# Reshaping a Minibinder Against an Actinomycete Anion Transporter

The target is a sodium-independent anion transporter from Actinomycetes, and the sequence shown may be one domain of it.

Target sequence: MIVLRVEGGIYFANADRIRSTVRSAVGREGAAAVVIDAETVPFVDVSAVRMLNELAEELEAWGVRLLLAGDVGQVRDVLRTAEARAELRHVYPTVQAAVDAARTGP

Starting binder sequence: HLSKILVPLLPVSQVEAIITTRDLDTGRERVSIFSKEDDKPIVLEFDSKYPVRPVENEDGNLVAEAPPSLEVVEAVDEDGNKVLRFVPPQ

Every structure and every binding outcome described here is computed from modelled interfaces, not measured in a laboratory.

## The middle of strand 2

What's the binding outcome of T21H + D39P? The starting design is the incumbent for this round. Its Thr21, on strand 2, packs on Ile2 and Leu4 of the target, while Asp39, in a loop, only comes near the target's Arg17.

Result: A predicted reduction. His21 still packs on Ile2 and Leu4, adds Ala25, and forms a hydrogen bond to the target's Glu29, while Pro39 makes no lasting contact. The contacts don't explain the drop. A polar ring may suit this largely nonpolar spot poorly, but the loss of Asp39's negative charge near Arg17 could also matter, and the pair can't be separated. The starting design remains the incumbent.

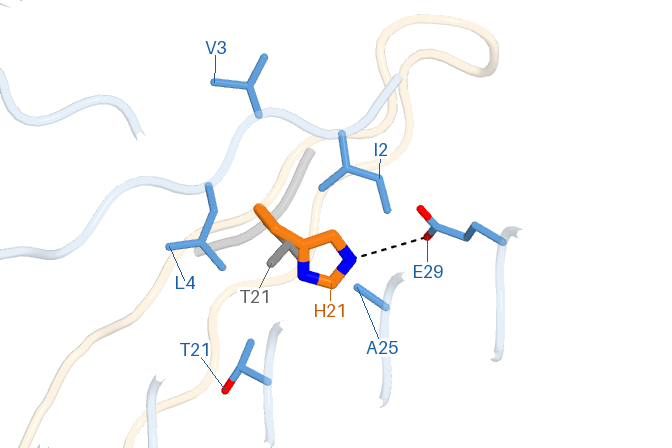
Close-up of T21H, with the old side chain in gray, the new one in orange and the target's residues, including Ile2, Leu4, Ala25 and Glu29, in blue. Throughout, dashed lines are the polar contacts of just the one model drawn; the text goes by what most predictions agree on, which may be fewer bonds.

Can I order I18V without worrying about losing binding? In the incumbent, Ile18 pairs with the target's Glu7 through a backbone-to-backbone hydrogen bond, and its side chain packs on the same residue.

Result: Yes, binding is predicted to hold steady. Val18 keeps both the backbone pairing and the packing on Glu7. The likely reason is that valine is a slightly smaller side chain of the same nonpolar, branched kind. With no gain to bank, the incumbent is unchanged.

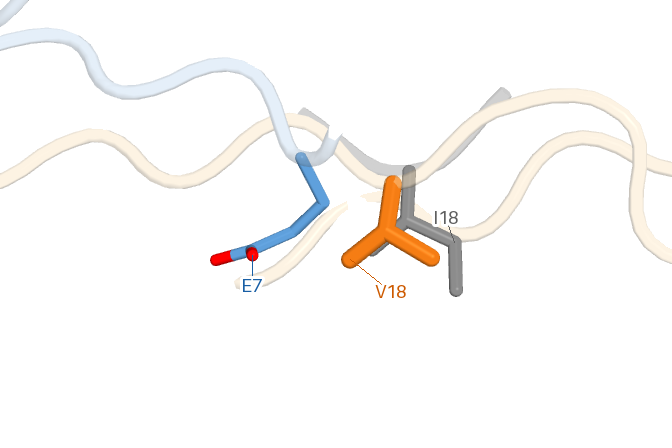
Close-up of I18V beside the target's Glu7.

If the binder carried A17V + T21V, would its binding to the target get stronger? In the incumbent, Ala17 sits loosely near the target's Asn14 and Arg17, and Thr21 packs on Ile2 and Leu4.

Result: Yes, it is predicted to get stronger. Val21 now packs on the target's Leu4 and Ala25, and Val17 sits loosely near Val6, Glu7, Gly8 and Asn14. The gain comes even though binder residues Asp25 and Asp77 lose their salt bridges with the target's Arg103 and Arg28. A plausible reason is that valine's nonpolar surface suits these neighbors better than threonine's hydroxyl, though the share of each substitution is unknown. Both are carried forward in the new incumbent.

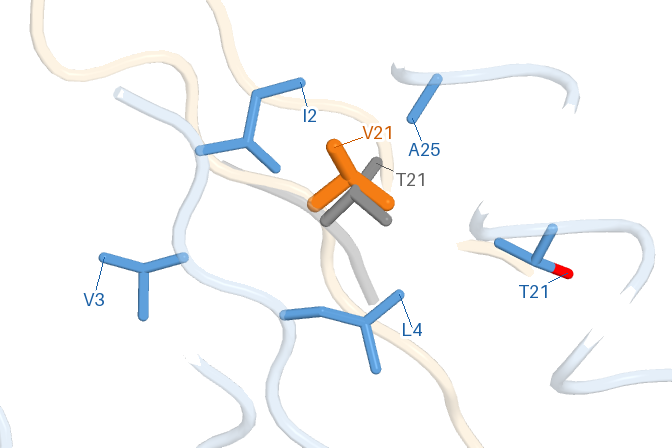
Close-up of T21V, with target residues Ile2, Leu4 and Ala25 among those drawn.

## Backbone pairing and the start of strand 2

What's the binding outcome of T20S? In the incumbent, Thr20 pairs backbone to backbone with the target's Arg5.

Result: A predicted reduction. Ser20 keeps that pairing, and the binder's Glu78 even gains a salt bridge with the target's Arg28, so the listed contacts don't account for the loss. What has gone is threonine's methyl group, and the smaller side chain may simply cover less of the surface. Thr20 stays in the incumbent.

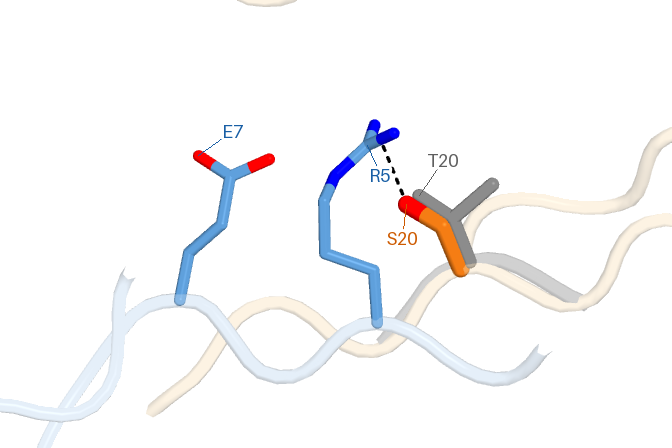
Close-up of T20S near the target's Arg5 and Glu7.

Can I order R22Q without worrying about losing binding? In the incumbent, Arg22 pairs backbone to backbone with the target's Val3, and its side chain makes no listed contact of its own.

Result: No, binding is predicted to drop. Gln22 preserves the pairing with Val3, while Ile18, further along the strand, no longer packs on the target's Glu7. The substitution removes a positive charge and shortens the side chain. Either could matter, but the contacts don't show which. The incumbent keeps Arg22.

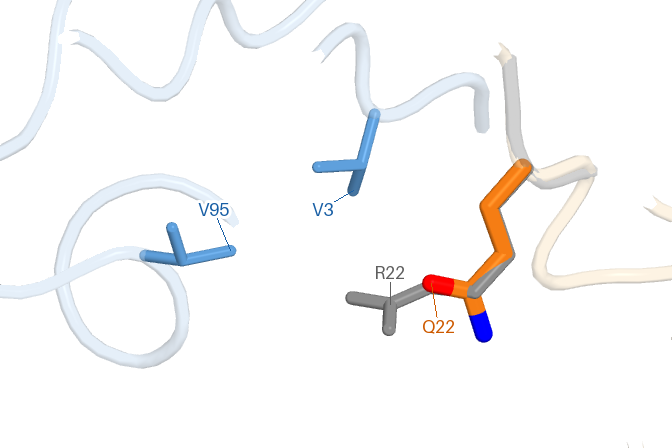
Close-up of R22Q near the target's Val3 and Val95.

If the binder carried E16L, would its binding to the target get stronger? In the incumbent, Glu16 forms a hydrogen bond to the target's Tyr11 and a salt bridge with its Arg17.

Result: No, binding is predicted to stay about the same. Leu16 gives up both polar contacts but packs on the target's Asn14 and Arg17, and the binder's Asp39 picks up a salt bridge with Arg17. The new packing and the relocated charge pairing may offset what was lost. Glu16 remains in the incumbent.

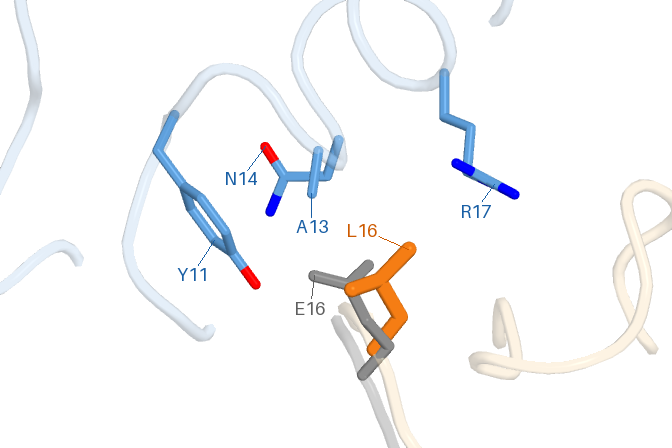
Close-up of E16L, with the target's Tyr11, Asn14 and Arg17 among the residues drawn.

## The end of strand 2 and its neighbor, strand 3

What's the binding outcome of D23N? In the incumbent, Asp23 packs against the target's Glu29, placing like charges close together.

Result: A predicted improvement. Asn23 forms a hydrogen bond to Glu29 and packs on both Glu29 and Ile2. The natural inference is charge: asparagine is close to aspartate in size but neutral, so the repulsion goes and a favorable polar contact takes its place. The gain holds although the binder's Asp38 loses a backbone hydrogen bond to the target's Arg17. Asn23 joins the incumbent, alongside Val17 and Val21.

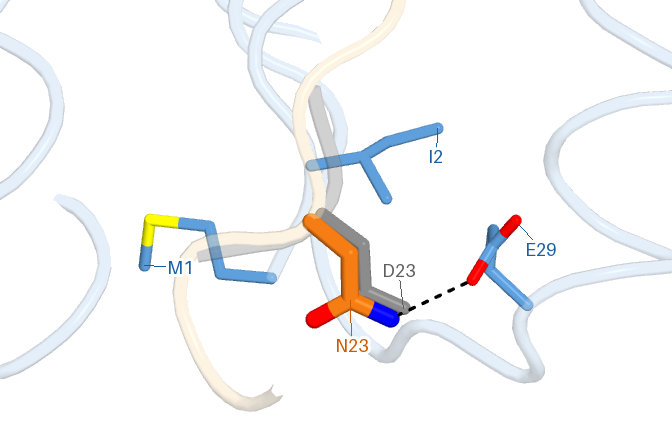
Close-up of D23N, with the target's Met1, Ile2 and Glu29.

Can I order F34W without worrying about losing binding? In the incumbent, Phe34, on strand 3, packs on the target's Arg17.

Result: No, binding is predicted to drop. Trp34 still packs on Arg17, but other contacts slip: Glu16 loses a hydrogen bond to the target's Asn14, and Val21 and Asn23 stop packing on Ile2. The larger ring system may be harder to accommodate here. The incumbent keeps Phe34.

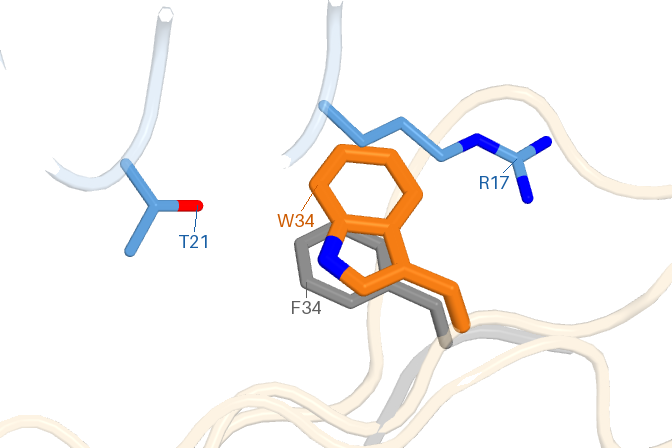
Close-up of F34W near the target's Arg17 and Thr21.

## Paired substitutions along strand 2

If the binder carried T20W + V21F, would its binding to the target get stronger? In the incumbent, Thr20 pairs with the target's Arg5 through the backbone, forms a further hydrogen bond to it and packs on it. Val21 packs on Ile2, Leu4 and Ala25.

Result: No, it is predicted to weaken instead, and by a large margin. Trp20 keeps the backbone pairing and the packing on Arg5 but loses the further hydrogen bond. Phe21 reaches more of the target, adding Thr21 and Val22, yet this does not rescue the design. Two much bulkier side chains side by side probably strain the fit, though the round can't say which does more harm. Neither is kept.

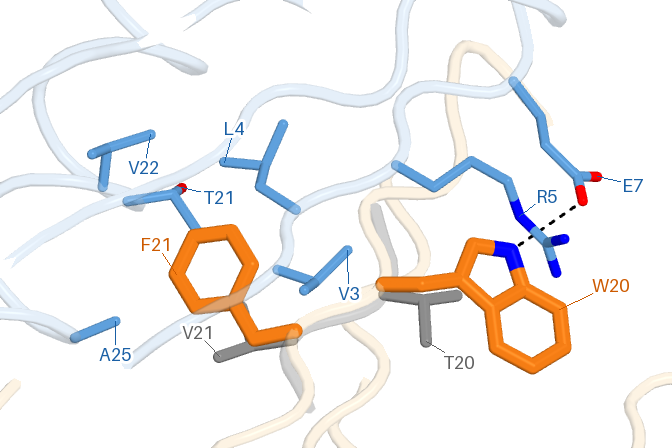
Close-up of V21F and T20W, with the target's Leu4, Arg5, Thr21, Val22 and Ala25 among the residues drawn.

What's the binding outcome of E16Y + N23T? In the incumbent, Glu16 forms hydrogen bonds to the target's Tyr11 and Asn14, and Asn23 packs on Ile2 and Glu29 while also hydrogen bonding to Glu29.

Result: A large predicted reduction. Tyr16 packs on the target's Arg17 but makes none of the old hydrogen bonds, and Thr23 packs on Glu29 without bonding to it. Losing polar partners at both ends of the strand is a likely cause, but the substitutions were not tried separately. The incumbent stands.

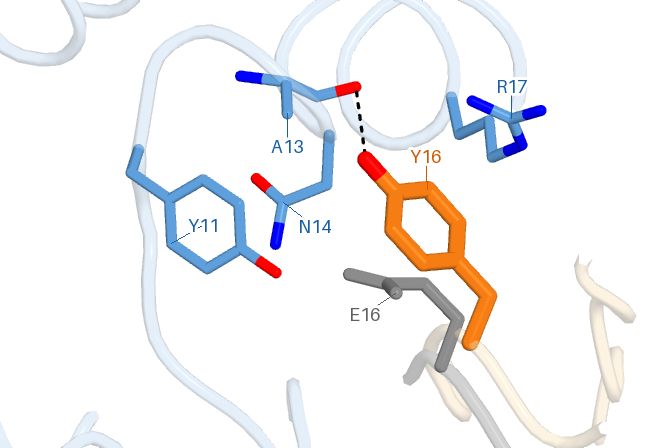
Close-up of E16Y, with the target's Tyr11, Asn14 and Arg17 among the residues drawn.

## Two loop positions

Can I order S3P without worrying about losing binding? Ser3 lies in a loop and has no lasting contact with the target in the incumbent.

Result: Yes, binding is predicted to hold steady. Pro3 makes no lasting contact either, which probably explains why little changes. Ser3 stays.

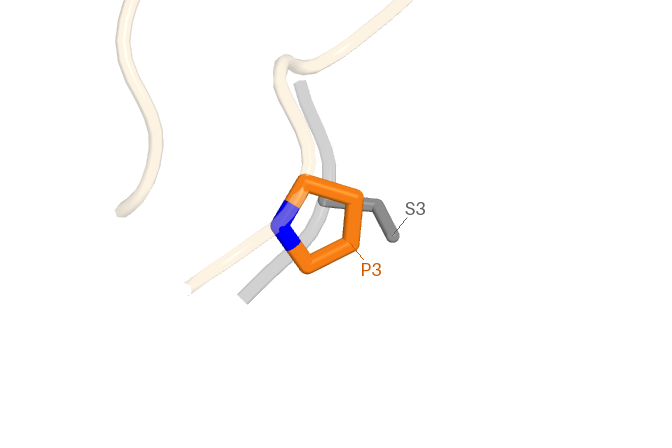
Close-up of S3P, with no target residue close enough to be drawn.

If the binder carried Y50D, would its binding to the target get stronger? Tyr50 is another loop residue without a lasting target contact in the incumbent.

Result: No, binding is predicted to stay about the same. Asp50 touches nothing on the target. The model does show Glu16 gaining a salt bridge with the target's Arg17, but that brings no clear benefit. Distance from the interface is the simplest explanation. Tyr50 stays.

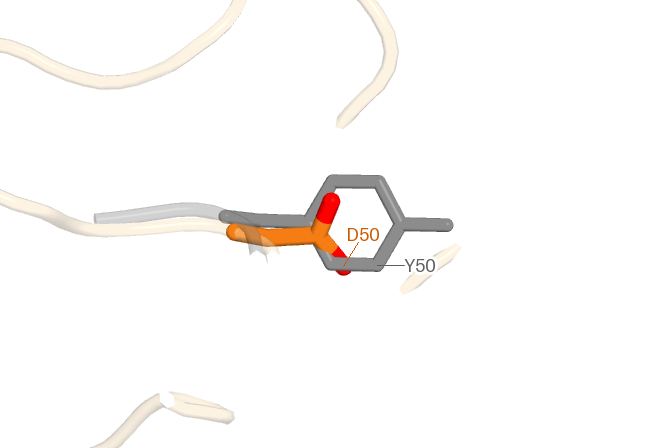
Close-up of Y50D, with no target residue close enough to be drawn.

## Strand 2 revisited, with strand 3 alongside

What's the binding outcome of I18N? In the incumbent, Ile18 pairs backbone to backbone with the target's Glu7 and packs on it.

Result: A predicted reduction. Asn18 keeps the pairing but not the packing. Elsewhere Asp25 gains a salt bridge with the target's Arg103, and Ser35 and Asp38 gain backbone hydrogen bonds to Arg17, yet the design still falls behind. Replacing a nonpolar side chain with a polar one is the likely cost. Ile18 is retained.

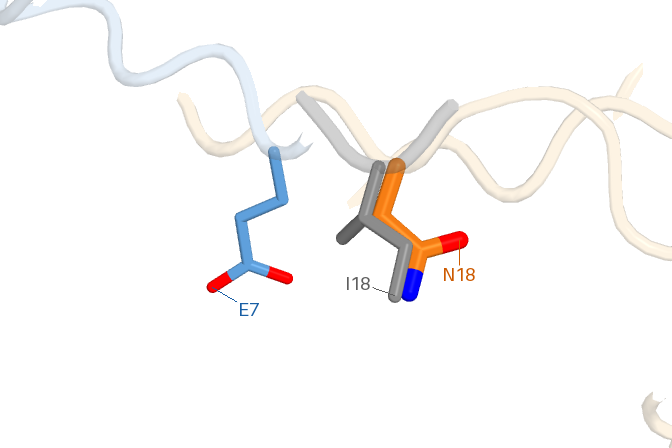
Close-up of I18N beside the target's Glu7.

Can I order E16D without worrying about losing binding? In the incumbent, Glu16 forms hydrogen bonds to the target's Tyr11 and Asn14.

Result: Yes, binding is predicted to improve. Asp16 keeps the hydrogen bond to Tyr11, packs on Asn14 and forms a salt bridge with Arg17, while Ser35 and Asp38 gain backbone hydrogen bonds to Arg17. The shorter side chain keeps its negative charge and may simply fit better. Some packing by Ile18, Val21 and Asn23 is lost along the way. Asp16 enters the incumbent with Val17, Val21 and Asn23.

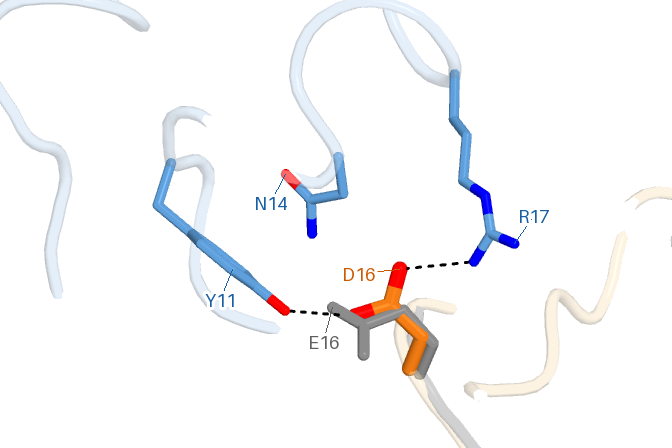
Close-up of E16D, with the target's Tyr11, Asn14 and Arg17.

If the binder carried R22L + R30L, would its binding to the target get stronger? In the incumbent, Arg22 pairs with the target's Val3 through the backbone, and Arg30, on strand 3, packs on Arg28 despite the like charge.

Result: No, it is predicted to weaken instead. Leu22 retains the pairing, while Leu30 hardly meets Arg28. Removing a like-charge contact might have been expected to help, but any such benefit is outweighed. Losing Arg22's charge may contribute, as R22Q also scored worse, though this pair doesn't isolate it. Both arginines stay.

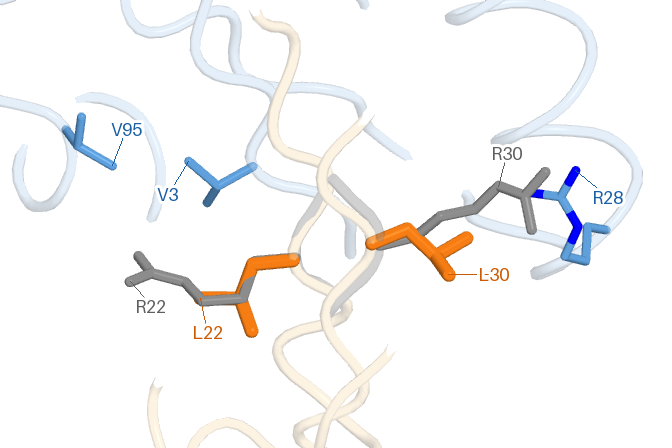
Close-up of R22L and R30L, with the target's Val3, Arg28 and Val95.

What's the binding outcome of D16G? In the incumbent, Asp16 hydrogen bonds to the target's Tyr11, packs on Asn14 and forms a salt bridge with Arg17.

Result: A large predicted reduction. Gly16 only comes near Arg17, and Ile19's new packing on that residue does not compensate. Glycine has no side chain to offer charge, hydrogen bonding or packing, which fits the size of the loss. Asp16 stays.

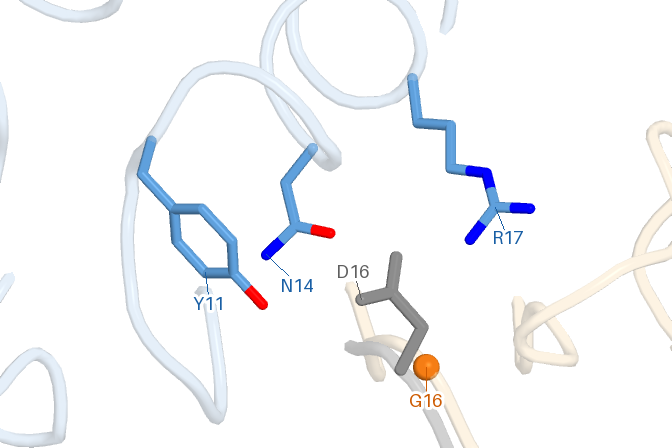
Close-up of D16G, with the target's Tyr11, Asn14 and Arg17.

Can I order I18Y without worrying about losing binding? In the incumbent, Ile18 holds its backbone pairing with the target's Glu7, without the side-chain packing seen earlier.

Result: No, binding is predicted to drop sharply. Tyr18 keeps the pairing and packs on Glu7, so the listed contacts don't explain the fall. The side chain's bulk is a reasonable suspect. Ile18 stays, and the incumbent is unchanged.

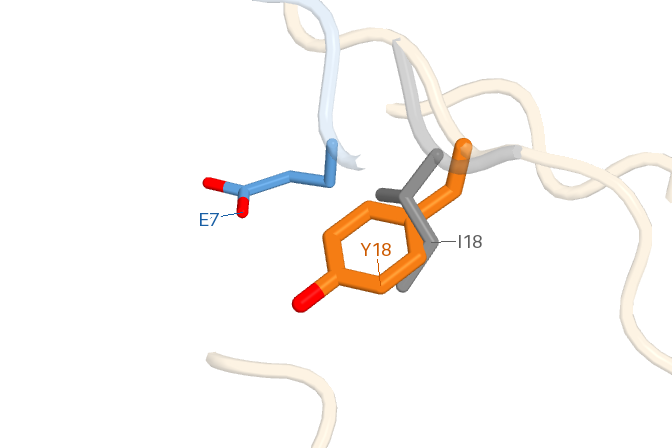
Close-up of I18Y beside the target's Glu7.

## The whole interface

The overall best is the incumbent carrying E16D, A17V, T21V and D23N, and it is predicted to bind far better than the starting design.

Final binder sequence: HLSKILVPLLPVSQVDVIITVRNLDTGRERVSIFSKEDDKPIVLEFDSKYPVRPVENEDGNLVAEAPPSLEVVEAVDEDGNKVLRFVPPQ

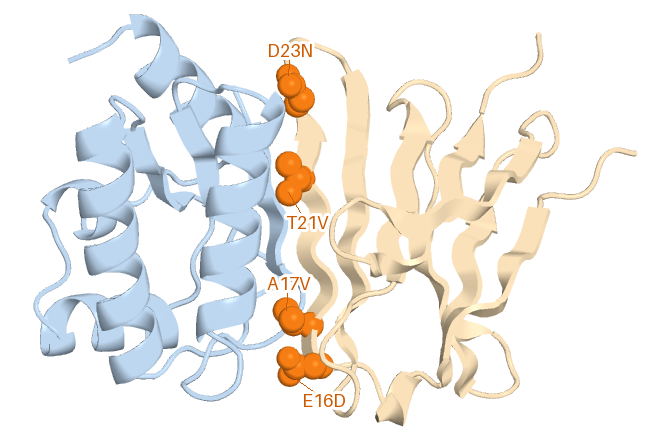
The whole final complex, with the target in pale blue, the binder in pale orange and the side chains that differ from the start as orange spheres.

## What this target wants from a binder

The predictions favor a binder whose strand 2 lies along the target's strand from Ile2 to Glu7, with Ile18, Thr20 and Arg22 pairing through the backbone. Pairing alone is not enough: several substitutions keep it and still lose predicted binding.

Position 16 favors a short acidic side chain facing Tyr11, Asn14 and Arg17. Leucine roughly matches glutamate there, but glycine is strongly disfavored. Position 18 favors a branched nonpolar residue, isoleucine or valine, over asparagine or bulky tyrosine. At position 20, threonine is favored over serine.

Position 21 appears to favor compact, nonpolar valine near Leu4 and Ala25, though it arrived with A17V, and the histidine and phenylalanine results also came from pairs. Position 22 favors arginine over glutamine. Position 23 favors neutral asparagine over aspartate, because Glu29 sits close by. On strand 3, phenylalanine at position 34 is favored over tryptophan against Arg17, while the role of Arg30 remains unresolved.

What to avoid, on these predictions, is negative charge beside Glu29, an empty position 16, and added bulk on the assumption that more contact means stronger binding. Loop positions 3 and 50 appear tolerant of the changes tried, so the effort is better spent on strand 2.